The target is an MGMT family protein from Glycomycetaceae.

Target sequence, possibly one domain of the protein: MQEHEWSEQVEEVLNRLPEGTWTSYGELAELVGTGPRQVARFLAQGYGVANAFRVLRSNGTVSDGFRWSNPTYPDVHDALRCAGIRLSTNRVADSAQRLDAEELRELLKPDFEAHS

Starting nanobody, numbered sequentially along the chain: QVQLVESGGGSVQAGGSLRLSCAASGVIFSIIRMGWFRQAPGKQREFVAAIRIRIPFTYYADSVKGRFTITRDNAKNTMYLQMDSLKPEDTAVYYCNAREIRNGGDRENYWGQGTQVTVSS

Modelled complex:
């Protein structure tokens, strides 16, 4: 599978994530037609992908392998809260704030306009 | 258990407008998305529009963008679909849909019984 083609889509959709939303490796993988582990590997390589910290496991937990590209950044859970994501006492992100692959595909459309 | 009741369907001339309503009742606090689908005779059910309950995010099928507007009244637990500039190809049974999220991240869809929209030329 052509990693360079889907990686641009991943970067674009993450740049467009609305405030207070997150997604999972599995949803991104479904969006771009690859596996969740390939997405995780791409994000972990530290290419400075915007909002990579807002990509979580499907159950709303931070991946064990998550690392900041800049090691001076604070605890990832504090960063998630600052992005408007609600976390339970067990540090699980609110699943009502997760975007699925269908919704991620809407973000990639050139004429997408957010409505409330 | 969630119940969805559609209303507002009917017959209209091409270029006209209709407003559909979907009232939700029951155990609705876990609903995260509501939307509309439609099905013309002999065709598969197709997506029309969706609105998220707790985030400001709405989206539409390409065929209805700019003509249809989805909104929600939280106080009445009611979703609306304003349909303007209607075309004969919009003729279908329109179904209200709601997506629930449960403990553990499971998702469930609820469907209404449908309301007929007929657009004549």
């Amino acid at each position: 599978m052509q990693e360079h083609e889907w990686s641009e889509q991943v970067e674009e959709v993450l740049n467009r994530l609305p405030e207070g939303t997150w997604t999972s490796y599995g949803e991104l993988a479904e969006l771009v037609g690859t596996g969740p582990r390939q997405v995780a590997r791409f994000l972990a390589q530290g290419y400075g992908v915007a909002n990579a910290f807002r990509v979580l496991r499907s159950n709303g937990t931070v991946s064990d392998g998550f690392r900041w590209s800049n090691p001076t950044y604070p605890d990832v859970h504090d960063a998630l809260r600052c992005a408007g994501i609600r976390l339970s006492t067990n540090r699980v992100a609110d699943s009502a704030q997760r975007l699925d692959a269908e919704e991620l595909r809407e973000l990639l459309k050139p004429d997408f306009e957010a409505h409330s | 258990q969630v119940q969805l009741v559609e209303s507002g369907g009917g017959s209209v001339q091409a270029g006209g407008s209709l407003r559909l309503s979907c009232a939700a009742s029951g155990v609705i606090f876990s609903i995260i998305r509501m939307g509309w689908f439609r099905q013309a005779p002999g065709k598969q059910r197709e997506f029309v529009a969706a609105i998220r309950i707790r985030i400001p995010f709405t989206y539409y099928a390409d065929s209805v963008k700019g003509r249809f507007t989805i909104t929600r009244d939280n106080a009445k637990n009611t979703m609306y679909l304003q349909m303007d500039s209607l075309k004969p190809e919009d003729t279908a049974v329109y179904y209200c849909n709601a997506r629930e999220i449960r403990n553990g991240g499971d998702r469930e869809n609820y469907w209404g019984q449908g309301t007929q929209v007929t657009v004549s030329s």

All structures and effects of sequence changes here are inferred from computer predictions of the interface, not measured.

## Step 1: position 101

What does p.Ile101Leu, in the binder's CDR3, do to the starting design?

Result: The substitution is predicted to be neutral and is not kept. Ile101 only grazes the target's Ser95, whereas leucine, which branches farther from the backbone, rests against both Ser95 and Ala96. That fuller contact brings no clear advantage by itself.

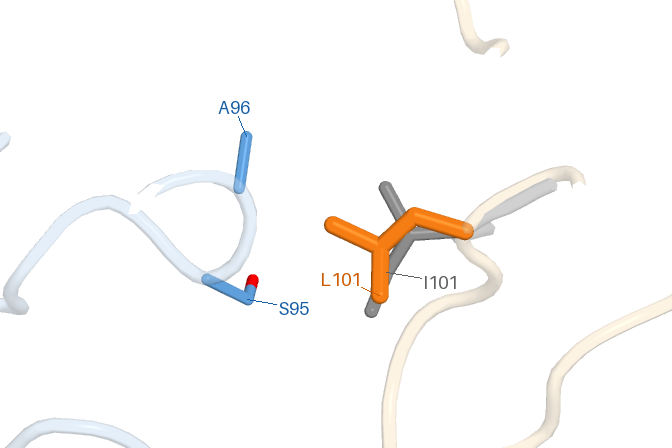
Binder p.Ile101Leu beside target Ser95 and Ala96, with the old side chain gray, the new one orange and target residues blue. In every panel, a dashed line is a polar contact in that particular model; the text goes by what most predictions agree on, which may be fewer bonds.

## Step 2: positions 54 and 101

What if p.Ile101Leu comes together with p.Arg54Gly in CDR2?

Result: Predicted binding is stronger, and both substitutions enter the working design. Leu101 again meets the target's Ser95 and Ala96. Arg54 brushed the target's Arg86 and Ala96, while glycine makes no lasting contact. Elsewhere, binder Arg107 gains a hydrogen bond to the target's Ser95 backbone, and binder Tyr59 leaves target Glu102.

Since leucine alone was neutral, the gain appears to need Gly54, alone or in partnership. Removing a positive charge near Arg86 may help, as may glycine's backbone freedom.

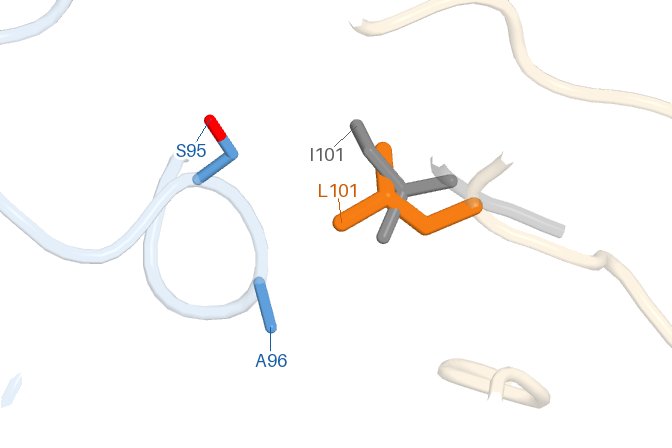
Binder p.Ile101Leu with target Ser95 and Ala96.

## Step 3: position 99

How does p.Arg99His in CDR3 affect the working design?

Result: The modelled interaction is about as strong as before, and Arg99 stays. The shorter, mostly uncharged histidine gives up arginine's salt bridge to the target's Asp100, and binder Arg107 loses its bond to target Ser95. However, binder Arg33 now pairs with target Asp100 and Glu103, and binder Tyr59 hydrogen-bonds to target Glu102. These gains may offset the losses.

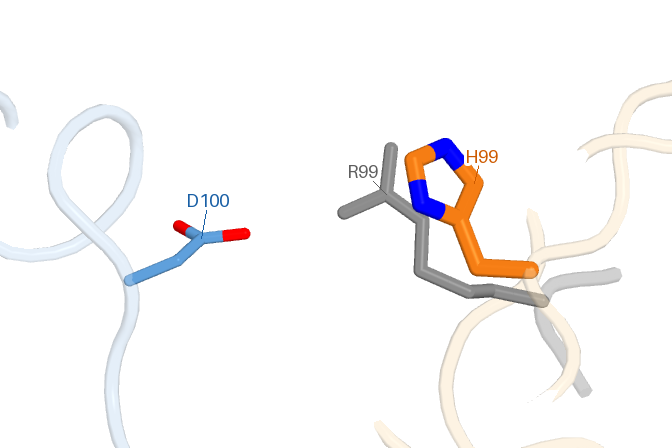
Binder p.Arg99His with target Asp100.

## Step 4: position 59

What follows from p.Tyr59His, which exchanges one CDR2 ring for another?

Result: The modelled interaction gets weaker, so Tyr59 remains. Tyrosine lies against Glu103 and Glu106 on a target helix, while histidine keeps only Glu106. A new backbone hydrogen bond between binder Pro56 and target His115 does not make up the difference. Tyrosine's longer, hydroxyl-tipped side chain probably suits this acidic surface better.

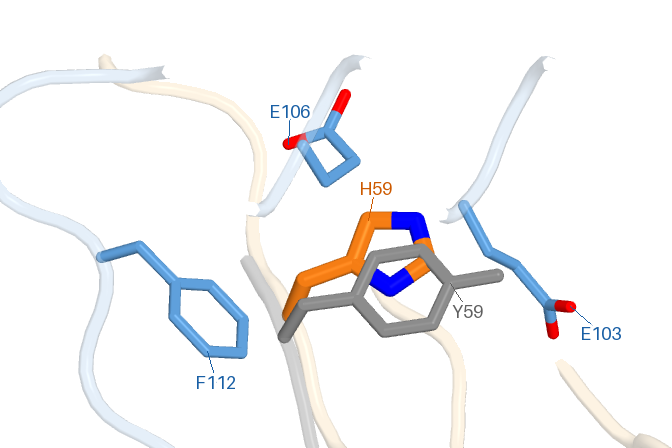
Binder p.Tyr59His with target Glu103, Glu106 and Phe112.

## Step 5: position 55

What is the effect of removing one carbon in CDR2 with p.Ile55Val?

Result: This variant is a better predicted binder, and Val55 joins the working design. Both side chains sit against the target's Thr21 and Gln97, so the contacts do not explain the gain. The smaller valine may simply fit between them more comfortably.

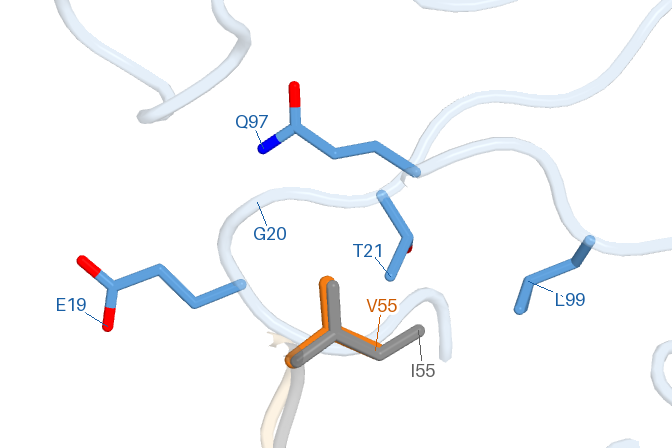
Binder p.Ile55Val with target Glu19, Gly20, Thr21, Gln97 and Leu99.

## Step 6: position 57

How does the binder respond to p.Phe57Leu in CDR2?

Result: The substitution is predicted to be deleterious and is dropped. Phe57 nestles among the target's Pro18, Leu99, Glu103, Leu107 and Phe112, a largely hydrophobic patch. Leucine retains only Glu103 and Phe112, although binder Pro56 picks up target Pro18 and binder Lys65 settles against target Asp111. Being hydrophobic seems insufficient here without the breadth of the ring.

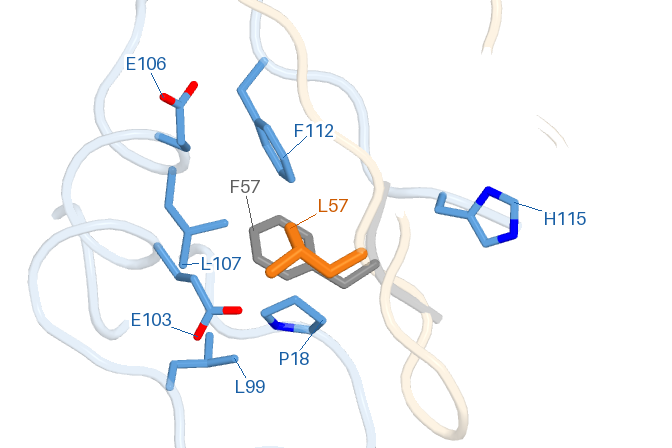
Binder p.Phe57Leu with target Pro18, Leu99, Glu103, Glu106, Leu107, Phe112 and His115.

## Step 7: position 32

What happens with p.Ile32Val in CDR1?

Result: Predicted binding is much weaker, and the working design keeps Ile32. Valine still touches the target's Ala96, as isoleucine does. The losses lie elsewhere: binder Pro56 parts from target Glu19, and binder Arg107 loses its hydrogen bond to the target's Ser95 backbone. Isoleucine's extra carbon may help seat the whole binder. The exchange that helped at position 55 thus has the opposite effect here.

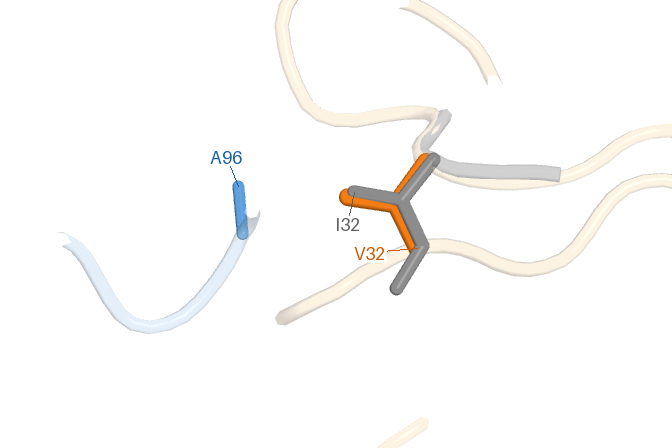
Binder p.Ile32Val with target Ala96.

## Step 8: position 109

What comes of adding a negative charge to CDR3 with p.Asn109Asp?

Result: The change is predicted to be beneficial, and Asp109 is carried forward. Neither asparagine nor aspartate holds a contact with the target, so the contacts offer no explanation. An indirect effect on the shape or charge of this arginine-rich loop is possible.

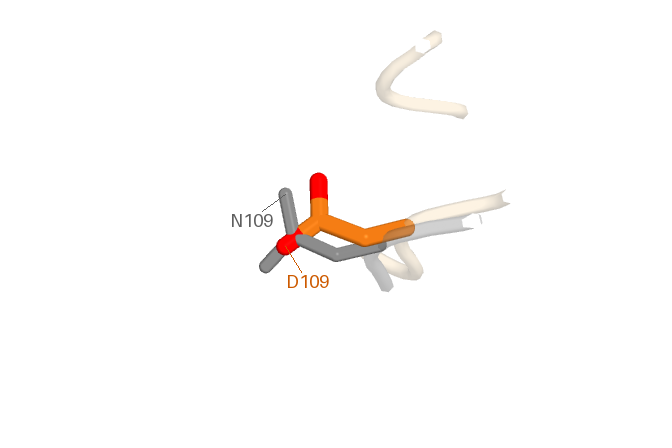
Binder p.Asn109Asp, with no target residue near enough to draw.

## Step 9: position 58

What does p.Thr58Ile, a change from polar to hydrophobic in CDR2, bring?

Result: It is predicted to be harmless but no improvement, so Thr58 stays. In the working design, threonine has no persistent target contact, and isoleucine only skims the target's Phe112. So light a touch probably buries too little surface to matter.

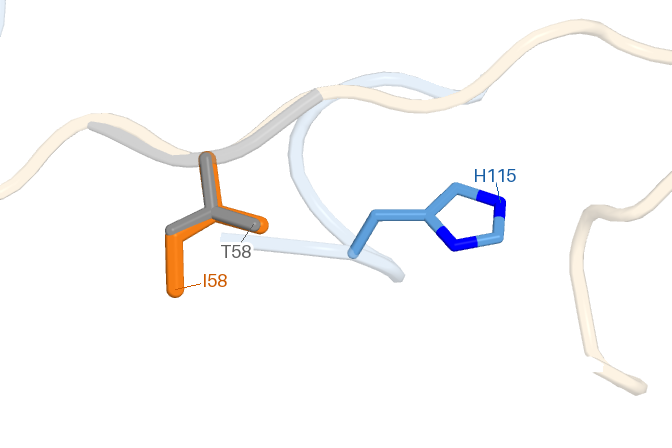
Binder p.Thr58Ile with target His115.

## Step 10: position 56

How does CDR2 respond to the flexibility of p.Pro56Gly?

Result: The modelled interaction gets much weaker, and Pro56 is retained. Proline rests against the target's Glu19 and Ser116, whereas glycine only brushes His115 and Ser116. The neighboring binder Val55 also loses target Gln97. Proline probably supplies both a compact contact surface and a backbone restraint that positions its neighbors.

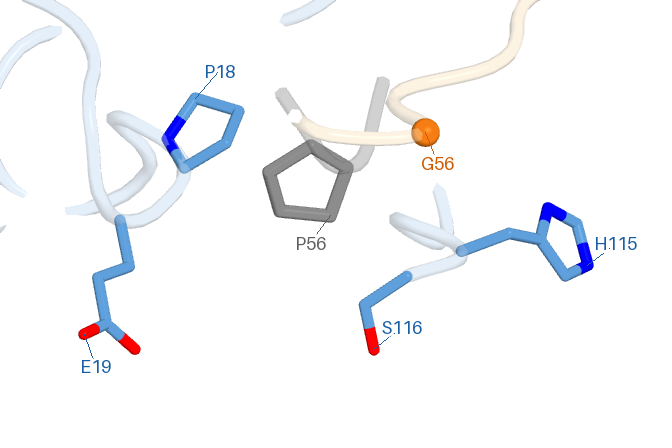
Binder p.Pro56Gly with target Pro18, Glu19, His115 and Ser116.

## Step 11: position 56 again

And what about a large side chain there, with p.Pro56Tyr?

Result: This is a far poorer predicted binder, and it is set aside. Tyrosine keeps the target's Ser116 but not Glu19, and binder Arg107 loses its hydrogen bond to the target's Arg98 backbone. Since both a smaller and a larger residue give up Glu19, proline's particular shape seems more important than bulk.

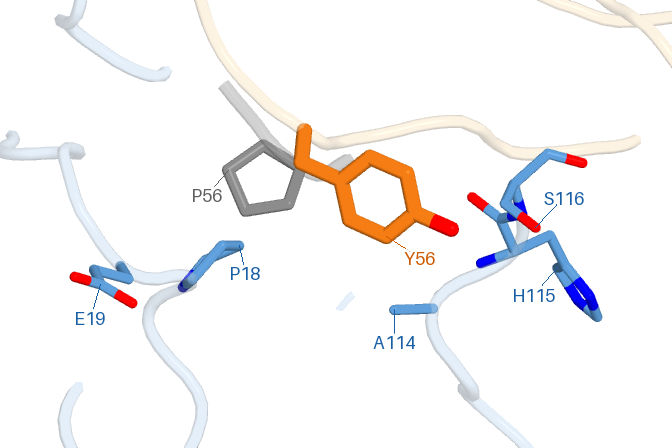
Binder p.Pro56Tyr with target Pro18, Glu19, Ala114, His115 and Ser116.

## Step 12: positions 53 and 57

What happens when p.Phe57Leu is paired with p.Ile53Val in CDR2?

Result: Predicted binding is far weaker, and neither substitution is kept. Leu57 again loses the target's Pro18, Leu99 and Leu107, while binder Pro56 picks up Pro18. Neither residue at position 53 engages the target. The drop exceeds that in step 6, hinting that Ile53 supports the loop, but Val53 is not tested alone and the working design has since changed.

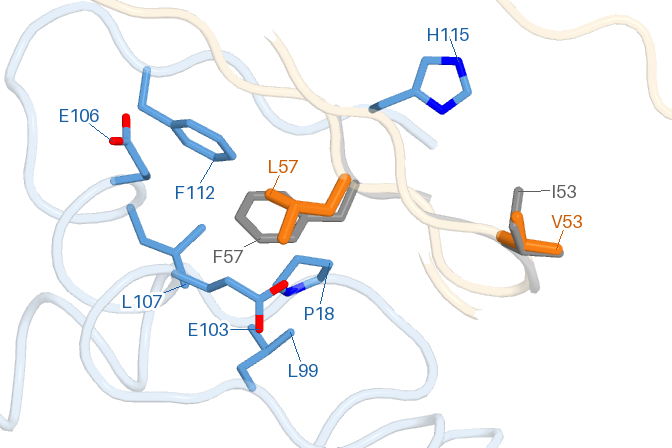
Binder p.Phe57Leu and p.Ile53Val with target Pro18, Leu99, Glu103, Glu106, Leu107, Phe112 and His115.

## Step 13: position 59 again

What is the effect of p.Tyr59Phe, which removes only a hydroxyl?

Result: The substitution is predicted to be strongly harmful, so Tyr59 stays. Like histidine, phenylalanine keeps the target's Glu106 but loses Glu103. Binder Pro56 also slips away from target Glu19. An aromatic ring alone appears inadequate: the hydroxyl may provide reach and a polar tip beside the glutamates, although the working design shows no hydrogen bond from it.

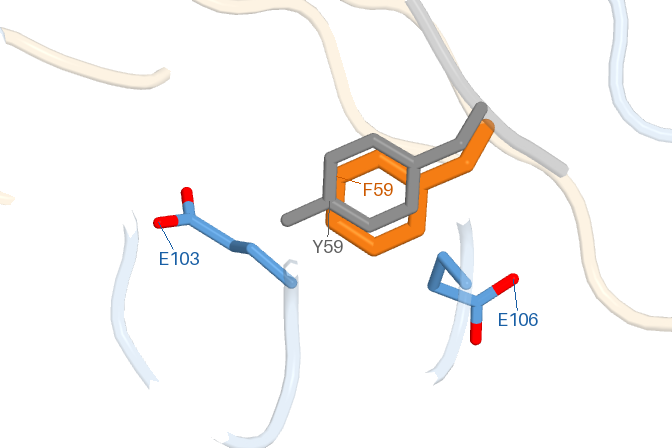
Binder p.Tyr59Phe with target Glu103 and Glu106.

## Step 14: positions 99 and 107

How does CDR3 fare with p.Arg99Asp and p.Arg107Asn together?

Result: The pair is predicted to be highly deleterious, and both arginines remain. Arg107 hydrogen-bonds to the target's backbone at Ser95 and Arg98, despite the nearby positive charge of Arg98. The shorter asparagine makes neither bond. Arg99 by now only grazes the target's Asp100, and aspartate loses that contact, while binder Arg33 forms a salt bridge to Asp100.

The lost backbone bonds are a plausible cause, but so is placing a negative charge near Asp100. This step cannot separate the two.

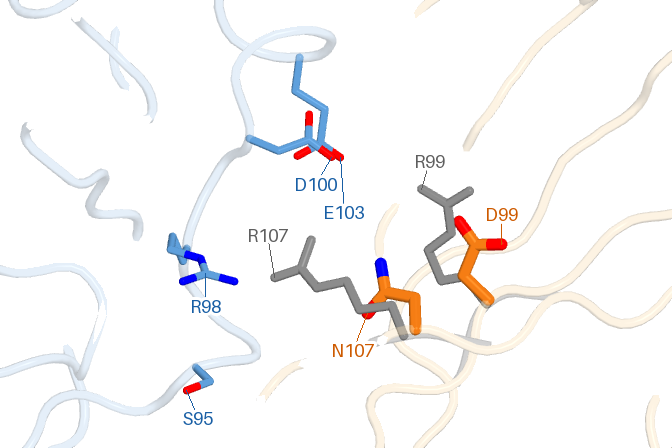
Binder p.Arg107Asn and p.Arg99Asp with target Ser95, Arg98, Asp100 and Glu103.

## Step 15: position 100

What does reversing a CDR3 charge with p.Glu100Arg do?

Result: Predicted binding is essentially unchanged, and the binder keeps Glu100. Neither side chain maintains contact with the target, which may be why either charge is tolerated.

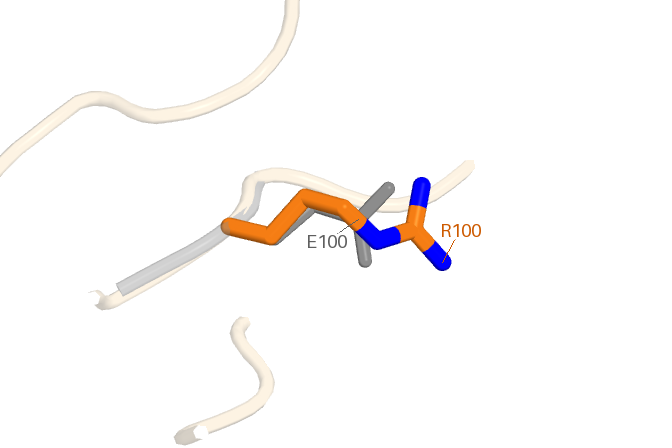
Binder p.Glu100Arg, with no target residue within drawing range.

## Step 16: position 55 again

How does p.Val55Leu in CDR2 compare with the working design?

Result: The modelled interaction becomes much weaker, so Val55 is kept. Leucine still meets the target's Thr21 and Gln97, but binder Pro56 loses target Glu19 and binder Phe57 loses target Pro18. The longer side chain may push this stretch of CDR2 off the target loop. Valine outperforms both isoleucine and leucine, suggesting that space here is limited.

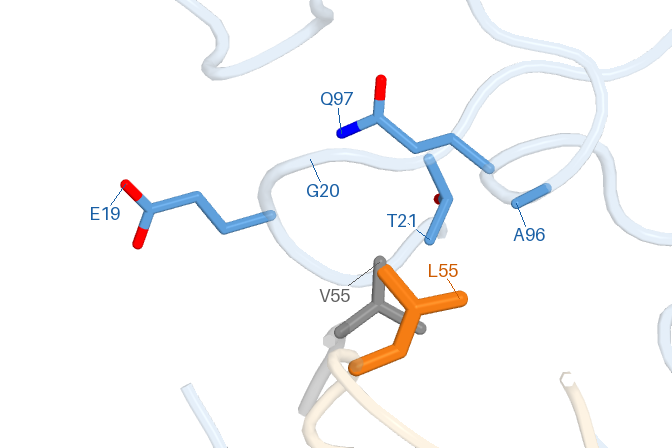
Binder p.Val55Leu with target Glu19, Gly20, Thr21, Ala96 and Gln97.

## Step 17: positions 32 and 59

What results from combining p.Ile32Gly in CDR1 with p.Tyr59Thr in CDR2?

Result: The variant is a much poorer predicted binder and is discarded. Ile32 touched the target's Ala96, and Tyr59 its Glu103 and Glu106. With both shortened, the binder cannot be placed reliably on the target, so no new contacts can be read. Both positions were sensitive to milder changes, but neither substitution can be singled out.

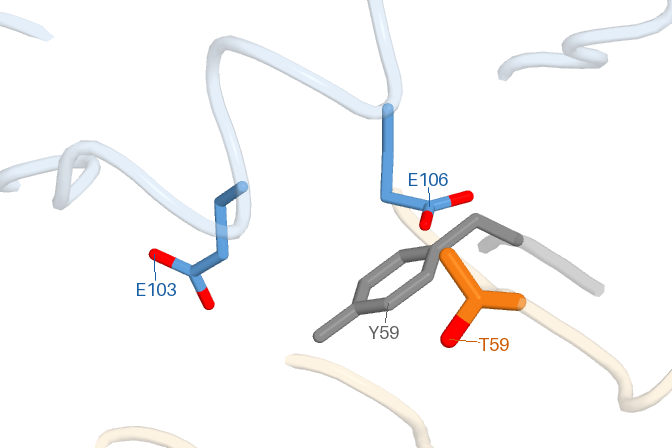
Binder p.Tyr59Thr with target Glu103 and Glu106.

## The resulting design

The best design overall is the working design from step 8, carrying p.Arg54Gly, p.Ile55Val, p.Ile101Leu and p.Asn109Asp. Its predicted binding is far stronger than that of the starting nanobody, and its interface is modelled with confidence.

Its sequence: QVQLVESGGGSVQAGGSLRLSCAASGVIFSIIRMGWFRQAPGKQREFVAAIRIGVPFTYYADSVKGRFTITRDNAKNTMYLQMDSLKPEDTAVYYCNARELRNGGDREDYWGQGTQVTVSS

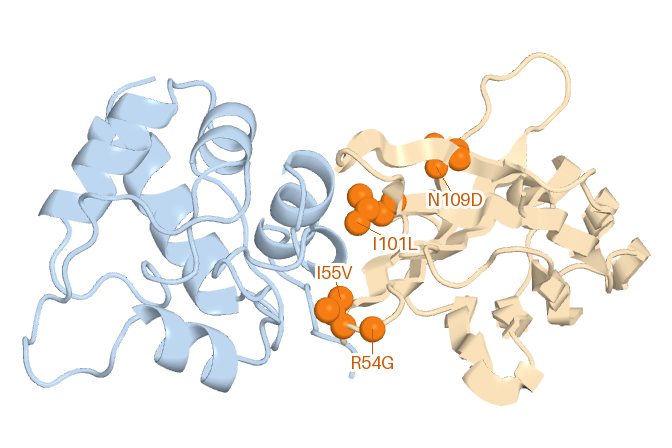
The whole final complex, with the target pale blue, the binder pale orange and side chains that differ from the start as orange spheres.

## What this target wants

The predictions favor a closely fitted CDR2. It offers a small branched valine at 55 to the target's Thr21 and Gln97, and a proline at 56 to Glu19 and Ser116. A broad phenylalanine ring at 57 covers the hydrophobic patch of Pro18, Leu99, Leu107 and Phe112, and a tyrosine at 59, hydroxyl included, lies along Glu103 and Glu106.

Around the target's Ser95 to Arg98, the favored design places hydrophobic Ile32 and Leu101 against Ala96, with long arginines at 52 and 107 bonding to the backbone. Binder Arg52, Asp62 and Lys65 form salt bridges to target Glu103, Lys109 and Asp111, respectively, though none of the three was varied. The predictions also favor binder Gly54, tested only alongside Leu101, and binder Asp109, although neither holds a target contact.

They argue against shortening binder Ile32 or Phe57, enlarging Val55, replacing Pro56 or Tyr59, and removing Arg99 and Arg107 together. Even conservative substitutions in this core can be costly in the models, whereas the peripheral positions 58 and 100 tolerate the changes tried.